User: The target is a DUF3768 domain-containing protein from Alphaproteobacteria.

Target sequence: MSGLWELEHVFDAAHCHQCQGTTKLDWVPSQALQNRRVRALNDRFRTKGLGNGTVTLTQGVQEAGQAFILATIYAVRTFSDFSEDNDPWGEHDFGAVEIDGQKVFWKLDYYDPSLEQGSENPANDALTHRVLTIMLASEY

Starting nanobody, numbered sequentially along its chain: QVQLVESGGGLVQAEGSLRLSCLVSGDTFRFSSMGWYRQAPGKQREFVARIRFGGSTRYADSVRGRFTISKDNSKKTLYLQMGSLQPEDTAVYYCRLVDPRSYWGQGTQVTVSS

In silico complex, binder last:
């Protein structure tokens, strides 16, 4: 069963079957539940390297040398300082670390499995290829 | 460092429209996640809409279909287009930017008369 119950303007044009134009629906997860699912997949990929994804280092990070690259990757993989202030949606999809006095940003982007467009549903790992980009703050 | 200045609030009749703007001063607007929140008198500040650094958007259920969030990177401005306004939309509207910590604007009053 692939149908979704929703308000008419949400996702698969779900409709109240108790009204006019009855339609069958599955429960649609709350925004909070979807955020937690995305977070779990983001954390799994970032911290454990599991799931569909790629890690990309910008030119500035690559040019900083092997020791900087390794320290940076380790710091990004072990980053856990999330708060409502820096991660208000609880997705764990963006952060900053400091390595040898340089501020480094990292972010996750969600693509479809063929990397041609954005993911239809980042909470579904089978439909998503994650790209973790690590970049110097000075580049952006 | 980063400062946010909201504008565009005012008094509008029910079923009317209003466009809020949030001007950002700072270096990191393009990849920052941004959003709008609102606080009515005697109530807690509540989420309205956010736009992710990749352009994807989310809305509170109470405003979906009536409000549209957008960004203009060349003007360093976040927008909220509000349509079909109702008295329940009356509140102070705040702009929020995350980079990597949150920055808040001072807010702009929106009042919807019946």

Expert: All structures and binding outcomes here are computed predictions, not laboratory measurements.

User: The binder's D27 in CDR1 grazes target Y140, and its D99 in CDR3 grazes target F94 and F105. What would you expect from D27F+D99E?

Expert: Weaker predicted binding, so the baseline stays. F27 finds no lasting contact, E99 still only brushes the two rings, and binder F53 loses target D93. The larger side chains apparently add nothing useful.

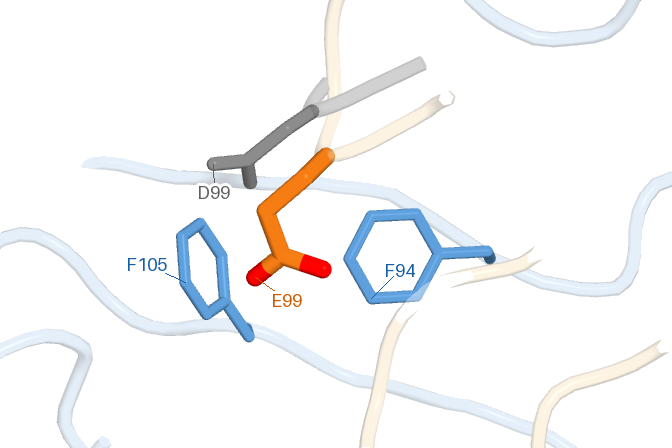
D99E near target F94 and F105, with the old side chain gray, the new one orange and target residues blue. These views use one predicted model apiece and draw its polar contacts as dashes; the discussion ignores those that don't recur across predictions.

User: Binder G54 in CDR2 has no lasting contact, while V98 in CDR3 rests against target N86 and P88. Does G54P+V98P weaken binding?

Expert: No, it is predicted to strengthen it, and both mutations enter the baseline. P54 meets target Y111 and G118, P98 lies against P88 and W89, and binder F31 trades target Y140 for a backbone hydrogen bond to K107. Prolines restrict the backbone and may hold these loops in a fitting shape, though neither is tested alone.

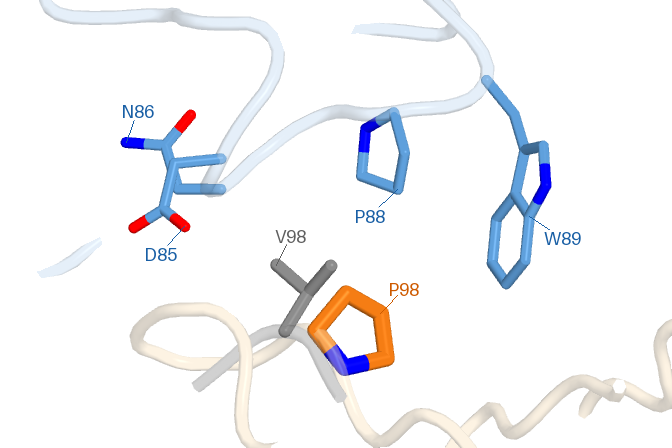
V98P beside target N86, P88 and W89.

User: Binder S33 touches target W89, and binder R96 forms a salt bridge and hydrogen bond with E84 while touching P88. What happens with S33F+R96N?

Expert: Predicted binding deteriorates sharply, so both are dropped. No reliable binding arrangement emerges, leaving the new contacts unknown. Asparagine cannot keep the salt bridge and phenylalanine may crowd W89; either could be responsible.

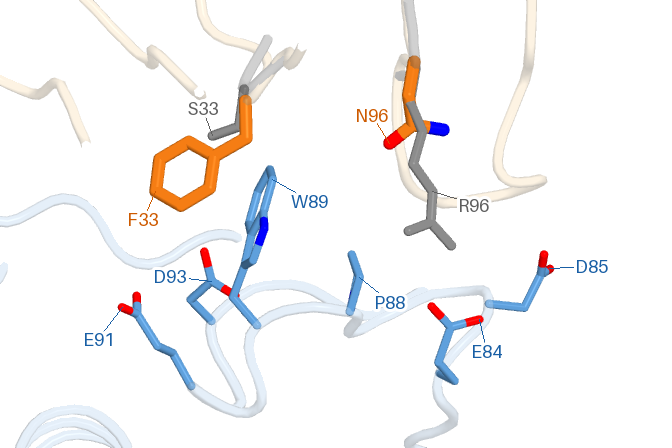
S33F+R96N laid onto the earlier design's pose, near target E84, P88 and W89.

User: What is your verdict on S33T, at that same contact with target W89: help, hindrance or neither?

Expert: A predicted help, and it joins the baseline. T33 keeps the contact, and the binder's framework residue F47 now meets W89 too. The added methyl group may improve the fit around the tryptophan with little extra bulk.

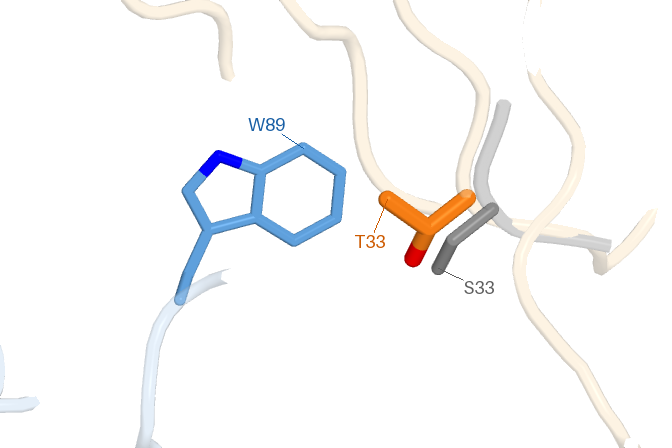
S33T beside target W89.

User: Binder S32 hydrogen-bonds to target Y140, and binder D99 now leans on F94. Would S32A+D99H make a stronger or weaker binder?

Expert: Stronger, by prediction, so both are kept. A32 only skims Y140, but H99 retains F94 and hydrogen-bonds to the target's N86 backbone. Binder S102 also gains a backbone hydrogen bond to D85. Histidine may suit this spot by combining a ring with a hydrogen-bonding group, although S32A could contribute.

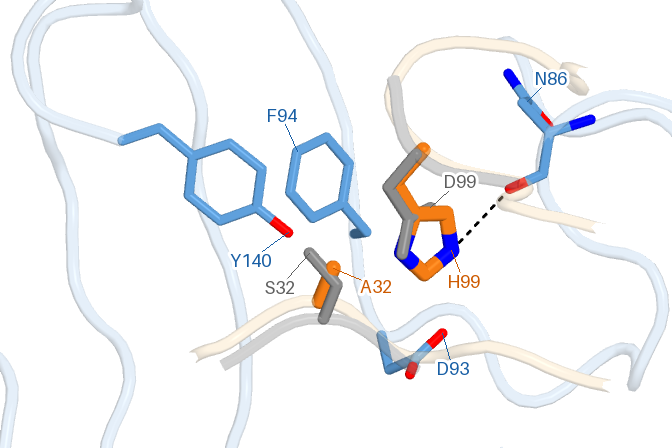
S32A+D99H with target N86, F94 and Y140.

User: Binder P98 sits against target P88, and H99 engages N86 and F94. What would you expect from P98V+H99S?

Expert: Much weaker predicted binding, so the baseline holds. V98 touches target N86, P88 and W89, but S99 shifts to Y140, giving up the N86 hydrogen bond, and binder R52 loses its salt bridge to E91. Those polar losses, or a looser CDR3, may outweigh the added contacts.

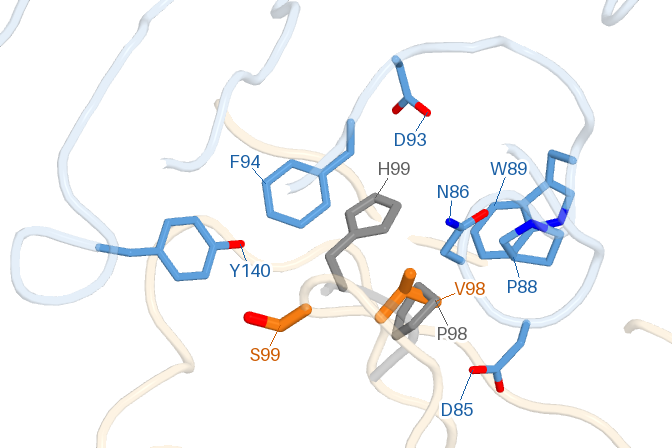
P98V+H99S among target N86, P88, W89, F94 and Y140.

User: In CDR2, binder R52 forms salt bridges with target E91 and D93, hydrogen-bonds to the L108 backbone and touches Y110, though it lies near the like-charged K107. Binder F53 skims K107, D109 and Y111. Does R52H+F53M weaken binding?

Expert: Yes, greatly in the prediction, and neither is kept. H52 hydrogen-bonds to D93 and keeps Y110, while M53 meets Y111 and G118, which binder P54 no longer touches. Short and mostly neutral, histidine cannot replace the salt bridges, but F53M may also be costly.

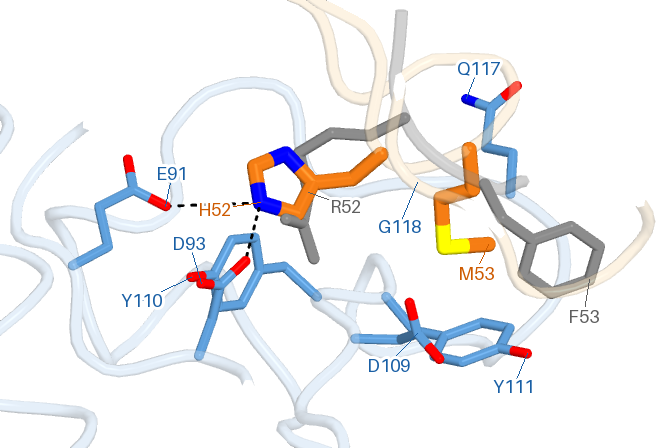
R52H+F53M near target E91, D93, Y110, Y111 and G118.

User: Binder P100 in CDR3 rests against target F105. What happens with P100V?

Expert: Predicted binding falls steeply, so proline stays. V100 only brushes target F94, F105 and Y140, and binder H99 loses its hydrogen bond to N86. The proline probably shapes the loop for its neighbor as well as making its own contact.

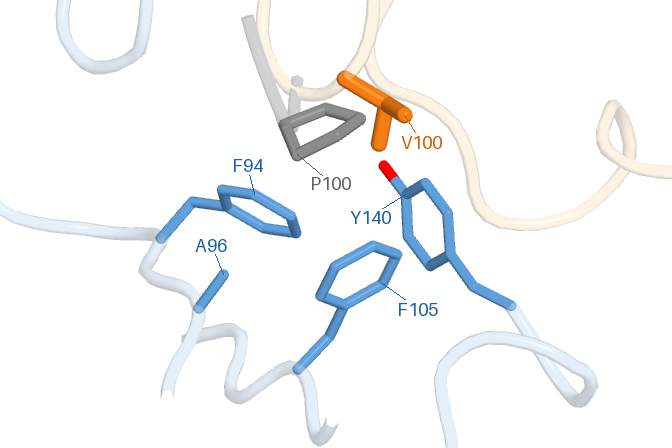
P100V near target F94, F105 and Y140.

User: Binder R52 pairs with target E91 and D93, while S56 in CDR2 has no lasting contact. What is your verdict on R52H+S56E?

Expert: A predicted hindrance, so the baseline is unchanged. H52 hydrogen-bonds to target D93 and the L108 backbone and touches D109 and Y110, while E56 reaches P122. The salt bridges are gone again, and these contacts apparently do not make up for them.

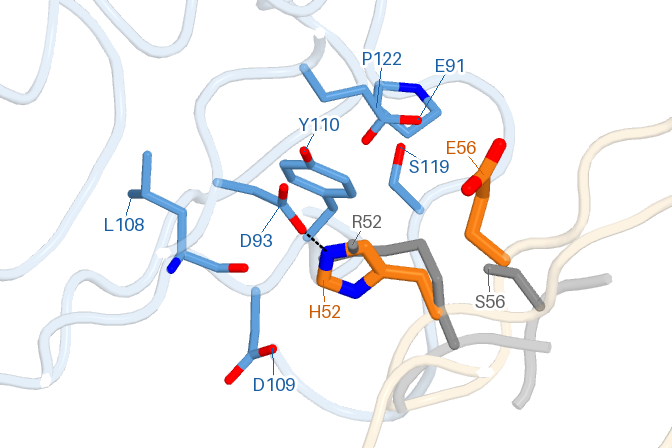
R52H+S56E with target E91, D93, L108, Y110 and P122.

User: Binder H99 holds the target's N86 backbone and touches F94. Would H99S alone make a stronger or weaker binder?

Expert: Far weaker, as modelled, so histidine stays. S99 still touches F94 but makes no hydrogen bond to N86, probably because it is too short. This single mutation shows that the predictions depend heavily on position 99.

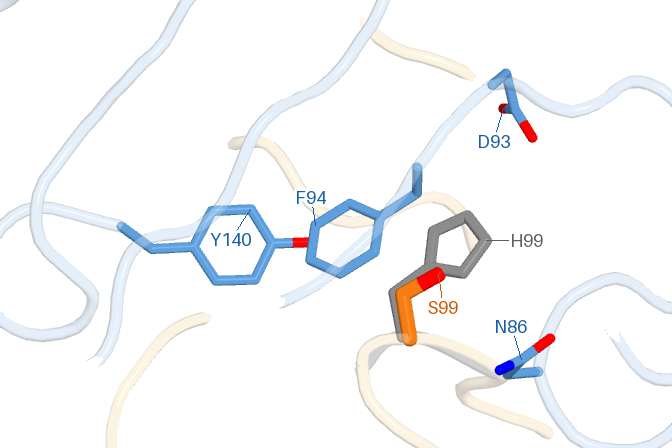
H99S beside target N86 and F94.

User: Binder M34 in CDR1 has no lasting target contact, and F53 lightly touches target K107, D109 and Y111. What would you expect from M34L+F53M?

Expert: Expect much weaker binding; both are discarded. L34 also stays off the target, and M53 settles against D109 and Y111. Binder P54 loses G118, and S102 loses part of its hold on D85. Either mutation might shift the loops.

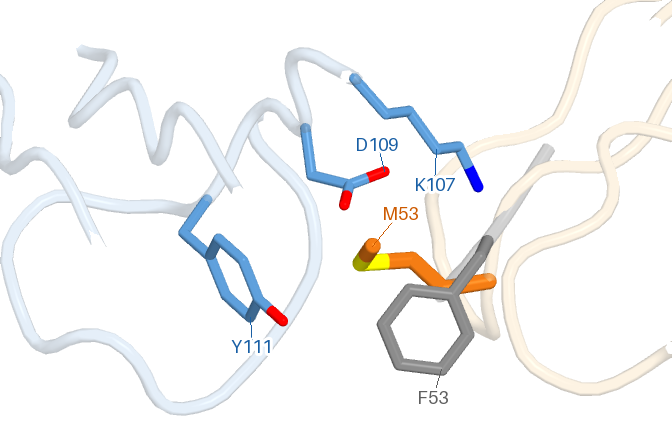
F53M with target K107, D109 and Y111.

User: Binder R52 pairs with target E91 and D93, and H99 bonds to N86. Does R52H+H99S weaken binding?

Expert: Yes, the predicted loss is large, and the baseline stands. H52 keeps only target Y110 and S99 only F94, so both positions lose their polar links. H99S is already very damaging alone, which leaves the share due to R52H unclear.

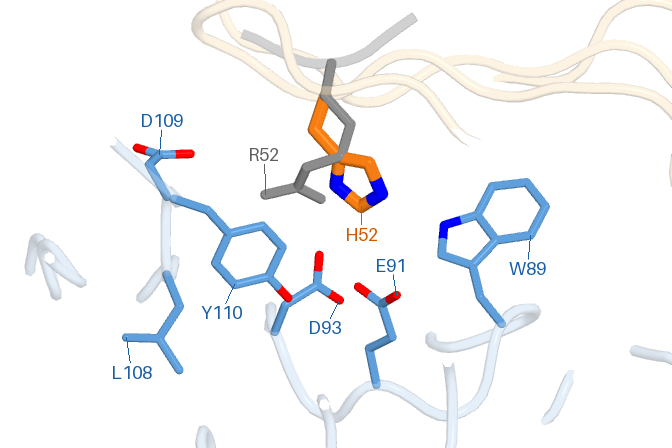
R52H near target E91, D93, L108 and Y110.

User: Binder F53 grazes target K107, D109 and Y111, and P54 lies against G118. What happens with F53S+P54A?

Expert: Predicted binding deteriorates badly, so neither carries forward. S53 hydrogen-bonds to K107 and D109, but A54 merely skims the target, and binder R52 loses its bonds to D93 and L108. The original pair may help position that arginine.

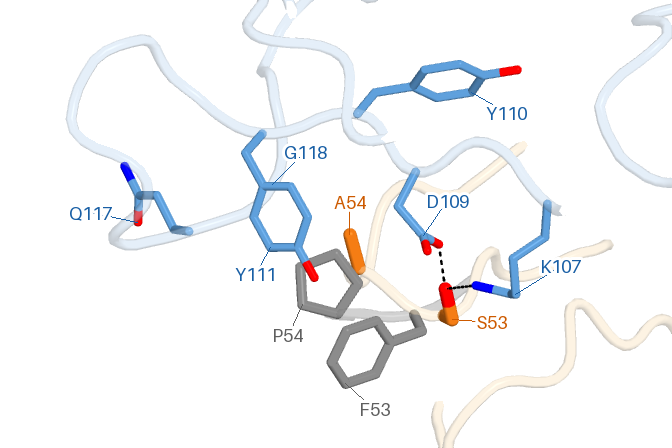
F53S+P54A among target K107, D109, Y111 and G118.

User: Binder F31 hydrogen-bonds through its backbone to target K107, and T33 now only brushes W89. What is your verdict on F31E+T33Y?

Expert: A major predicted hindrance, and both are dropped. Yet E31 forms a salt bridge with K107, and Y33 both touches and hydrogen-bonds to W89. Apart from the lost backbone bond, the contacts offer little explanation. Bulk at 33 is a suspect, since the phenylalanine variant also fares badly, but neither ring is tested alone.

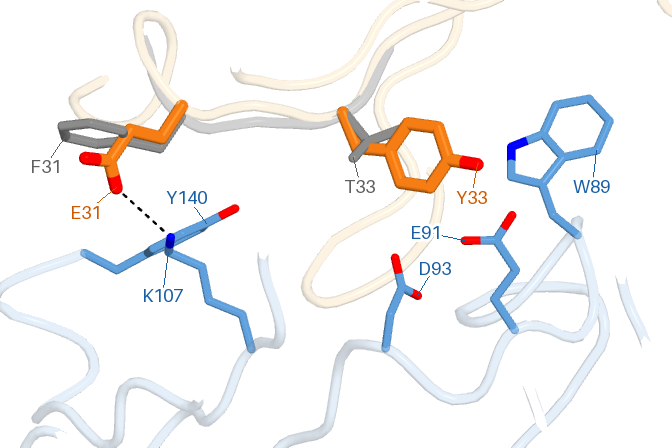
F31E+T33Y with target W89 and K107.

User: Binder F53 has just those light contacts with target K107, D109 and Y111. Would F53M alone make a stronger or weaker binder?

Expert: Much weaker in the prediction, so phenylalanine stays. M53 only grazes D109, and binder P54 loses G118, as in the other F53M variants. The rigid ring may support CDR2 more than its direct contacts suggest. This mutation could also account for the drops in the earlier pairs containing it.

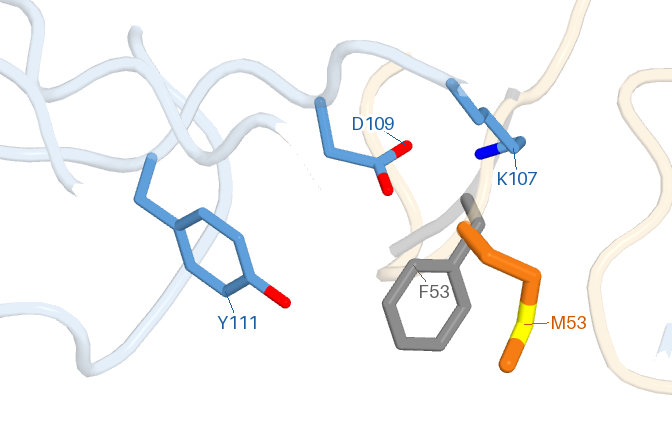
F53M beside target K107, D109 and Y111.

User: In CDR1, binder T28 touches target Y140 and hydrogen-bonds to its backbone, while F31's backbone bonds to K107. What would you expect from T28A+F31Y?

Expert: Roughly unchanged predicted binding, so the baseline is retained. A28 keeps the Y140 contact without the hydrogen bond, and Y31 preserves the link to K107. That lost bond seems dispensable, unless the tyrosine compensates.

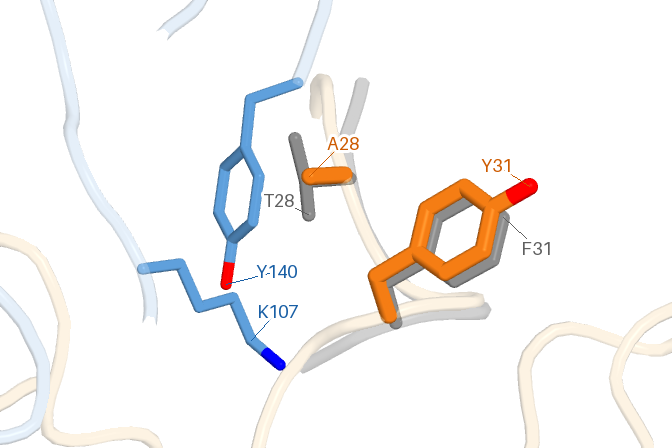
T28A+F31Y near target K107 and Y140.

User: Returning to binder P100, which sits against target F105, does P100L weaken binding?

Expert: Yes, severely by prediction, and it is not kept. L100 contacts target F94, F105 and Y140, but binder R96 loses its hold on E84 and P88. As with valine, replacing the proline disturbs another CDR3 contact, suggesting that loop shape matters more than hydrophobic bulk.

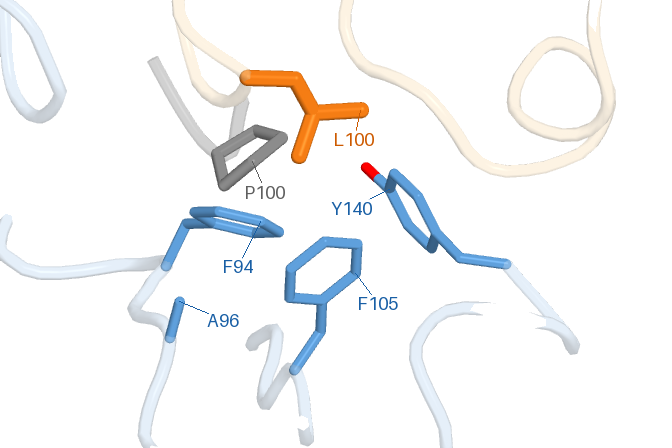
P100L among target F94, F105 and Y140.

User: Binder S102 in CDR3 nestles against target D85, hydrogen-bonding through both backbone and side chain. What happens with S102G?

Expert: Predicted binding declines, so serine stays. G102 keeps only a backbone hydrogen bond to D85, although binder R96 gains a salt bridge there. Losing the hydroxyl and loosening the backbone probably both cost something.

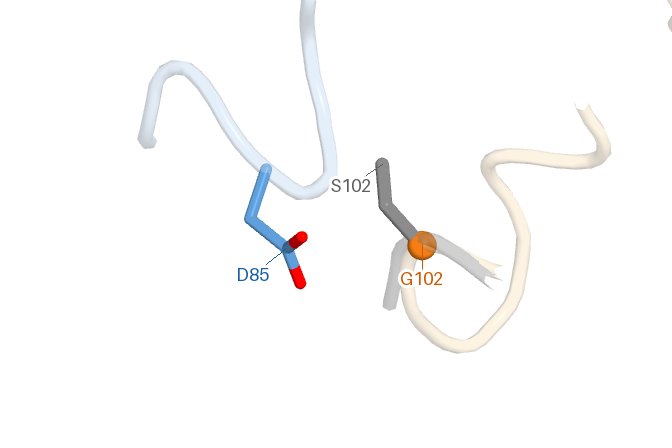
S102G beside target D85.

User: Which design is best overall?

Expert: The baseline from round five, carrying S32A+S33T+G54P+V98P+D99H. It is predicted to bind far better than the starting nanobody, with a confidently modelled interface.

Final sequence: QVQLVESGGGLVQAEGSLRLSCLVSGDTFRFATMGWYRQAPGKQREFVARIRFPGSTRYADSVRGRFTISKDNSKKTLYLQMGSLQPEDTAVYYCRLPHPRSYWGQGTQVTVSS

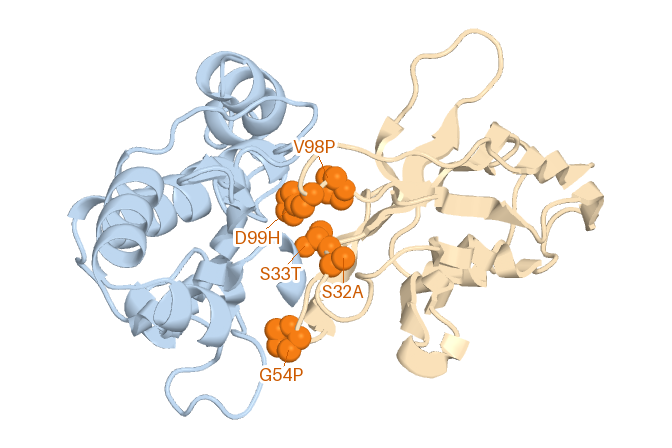
The final complex, with the target pale blue, the binder pale orange and the side chains that differ from the start as orange spheres.

User: What does this target want from a binder?

Expert: The predictions favor arginines facing its acidic loop: binder R50, R52 and R58 toward target E91, R52 also toward D93, and R96 toward E84. R50 and R58 are never varied, and R52 and R96 change only alongside other residues, so their individual worth is inferred.

The firmest evidence is for binder H99, reaching the target's N86 backbone and F94; P100 against F105; S102 bonding to D85; and the F53 ring in CDR2. Replacing any of these alone lowers predicted binding. The predictions also favor a small threonine at binder position 33 and F47 around target W89, and prolines at 54 and 98, as a pair, against target G118 and P88. Binder positions 28 and 31 tolerate alanine and tyrosine together.

They argue against shortening the arginines or H99, replacing the loop prolines or F53, and probably against large rings at 33. New contacts often accompany worse predictions here, so a mutation needs judging by what its neighbors lose as well as by what it gains.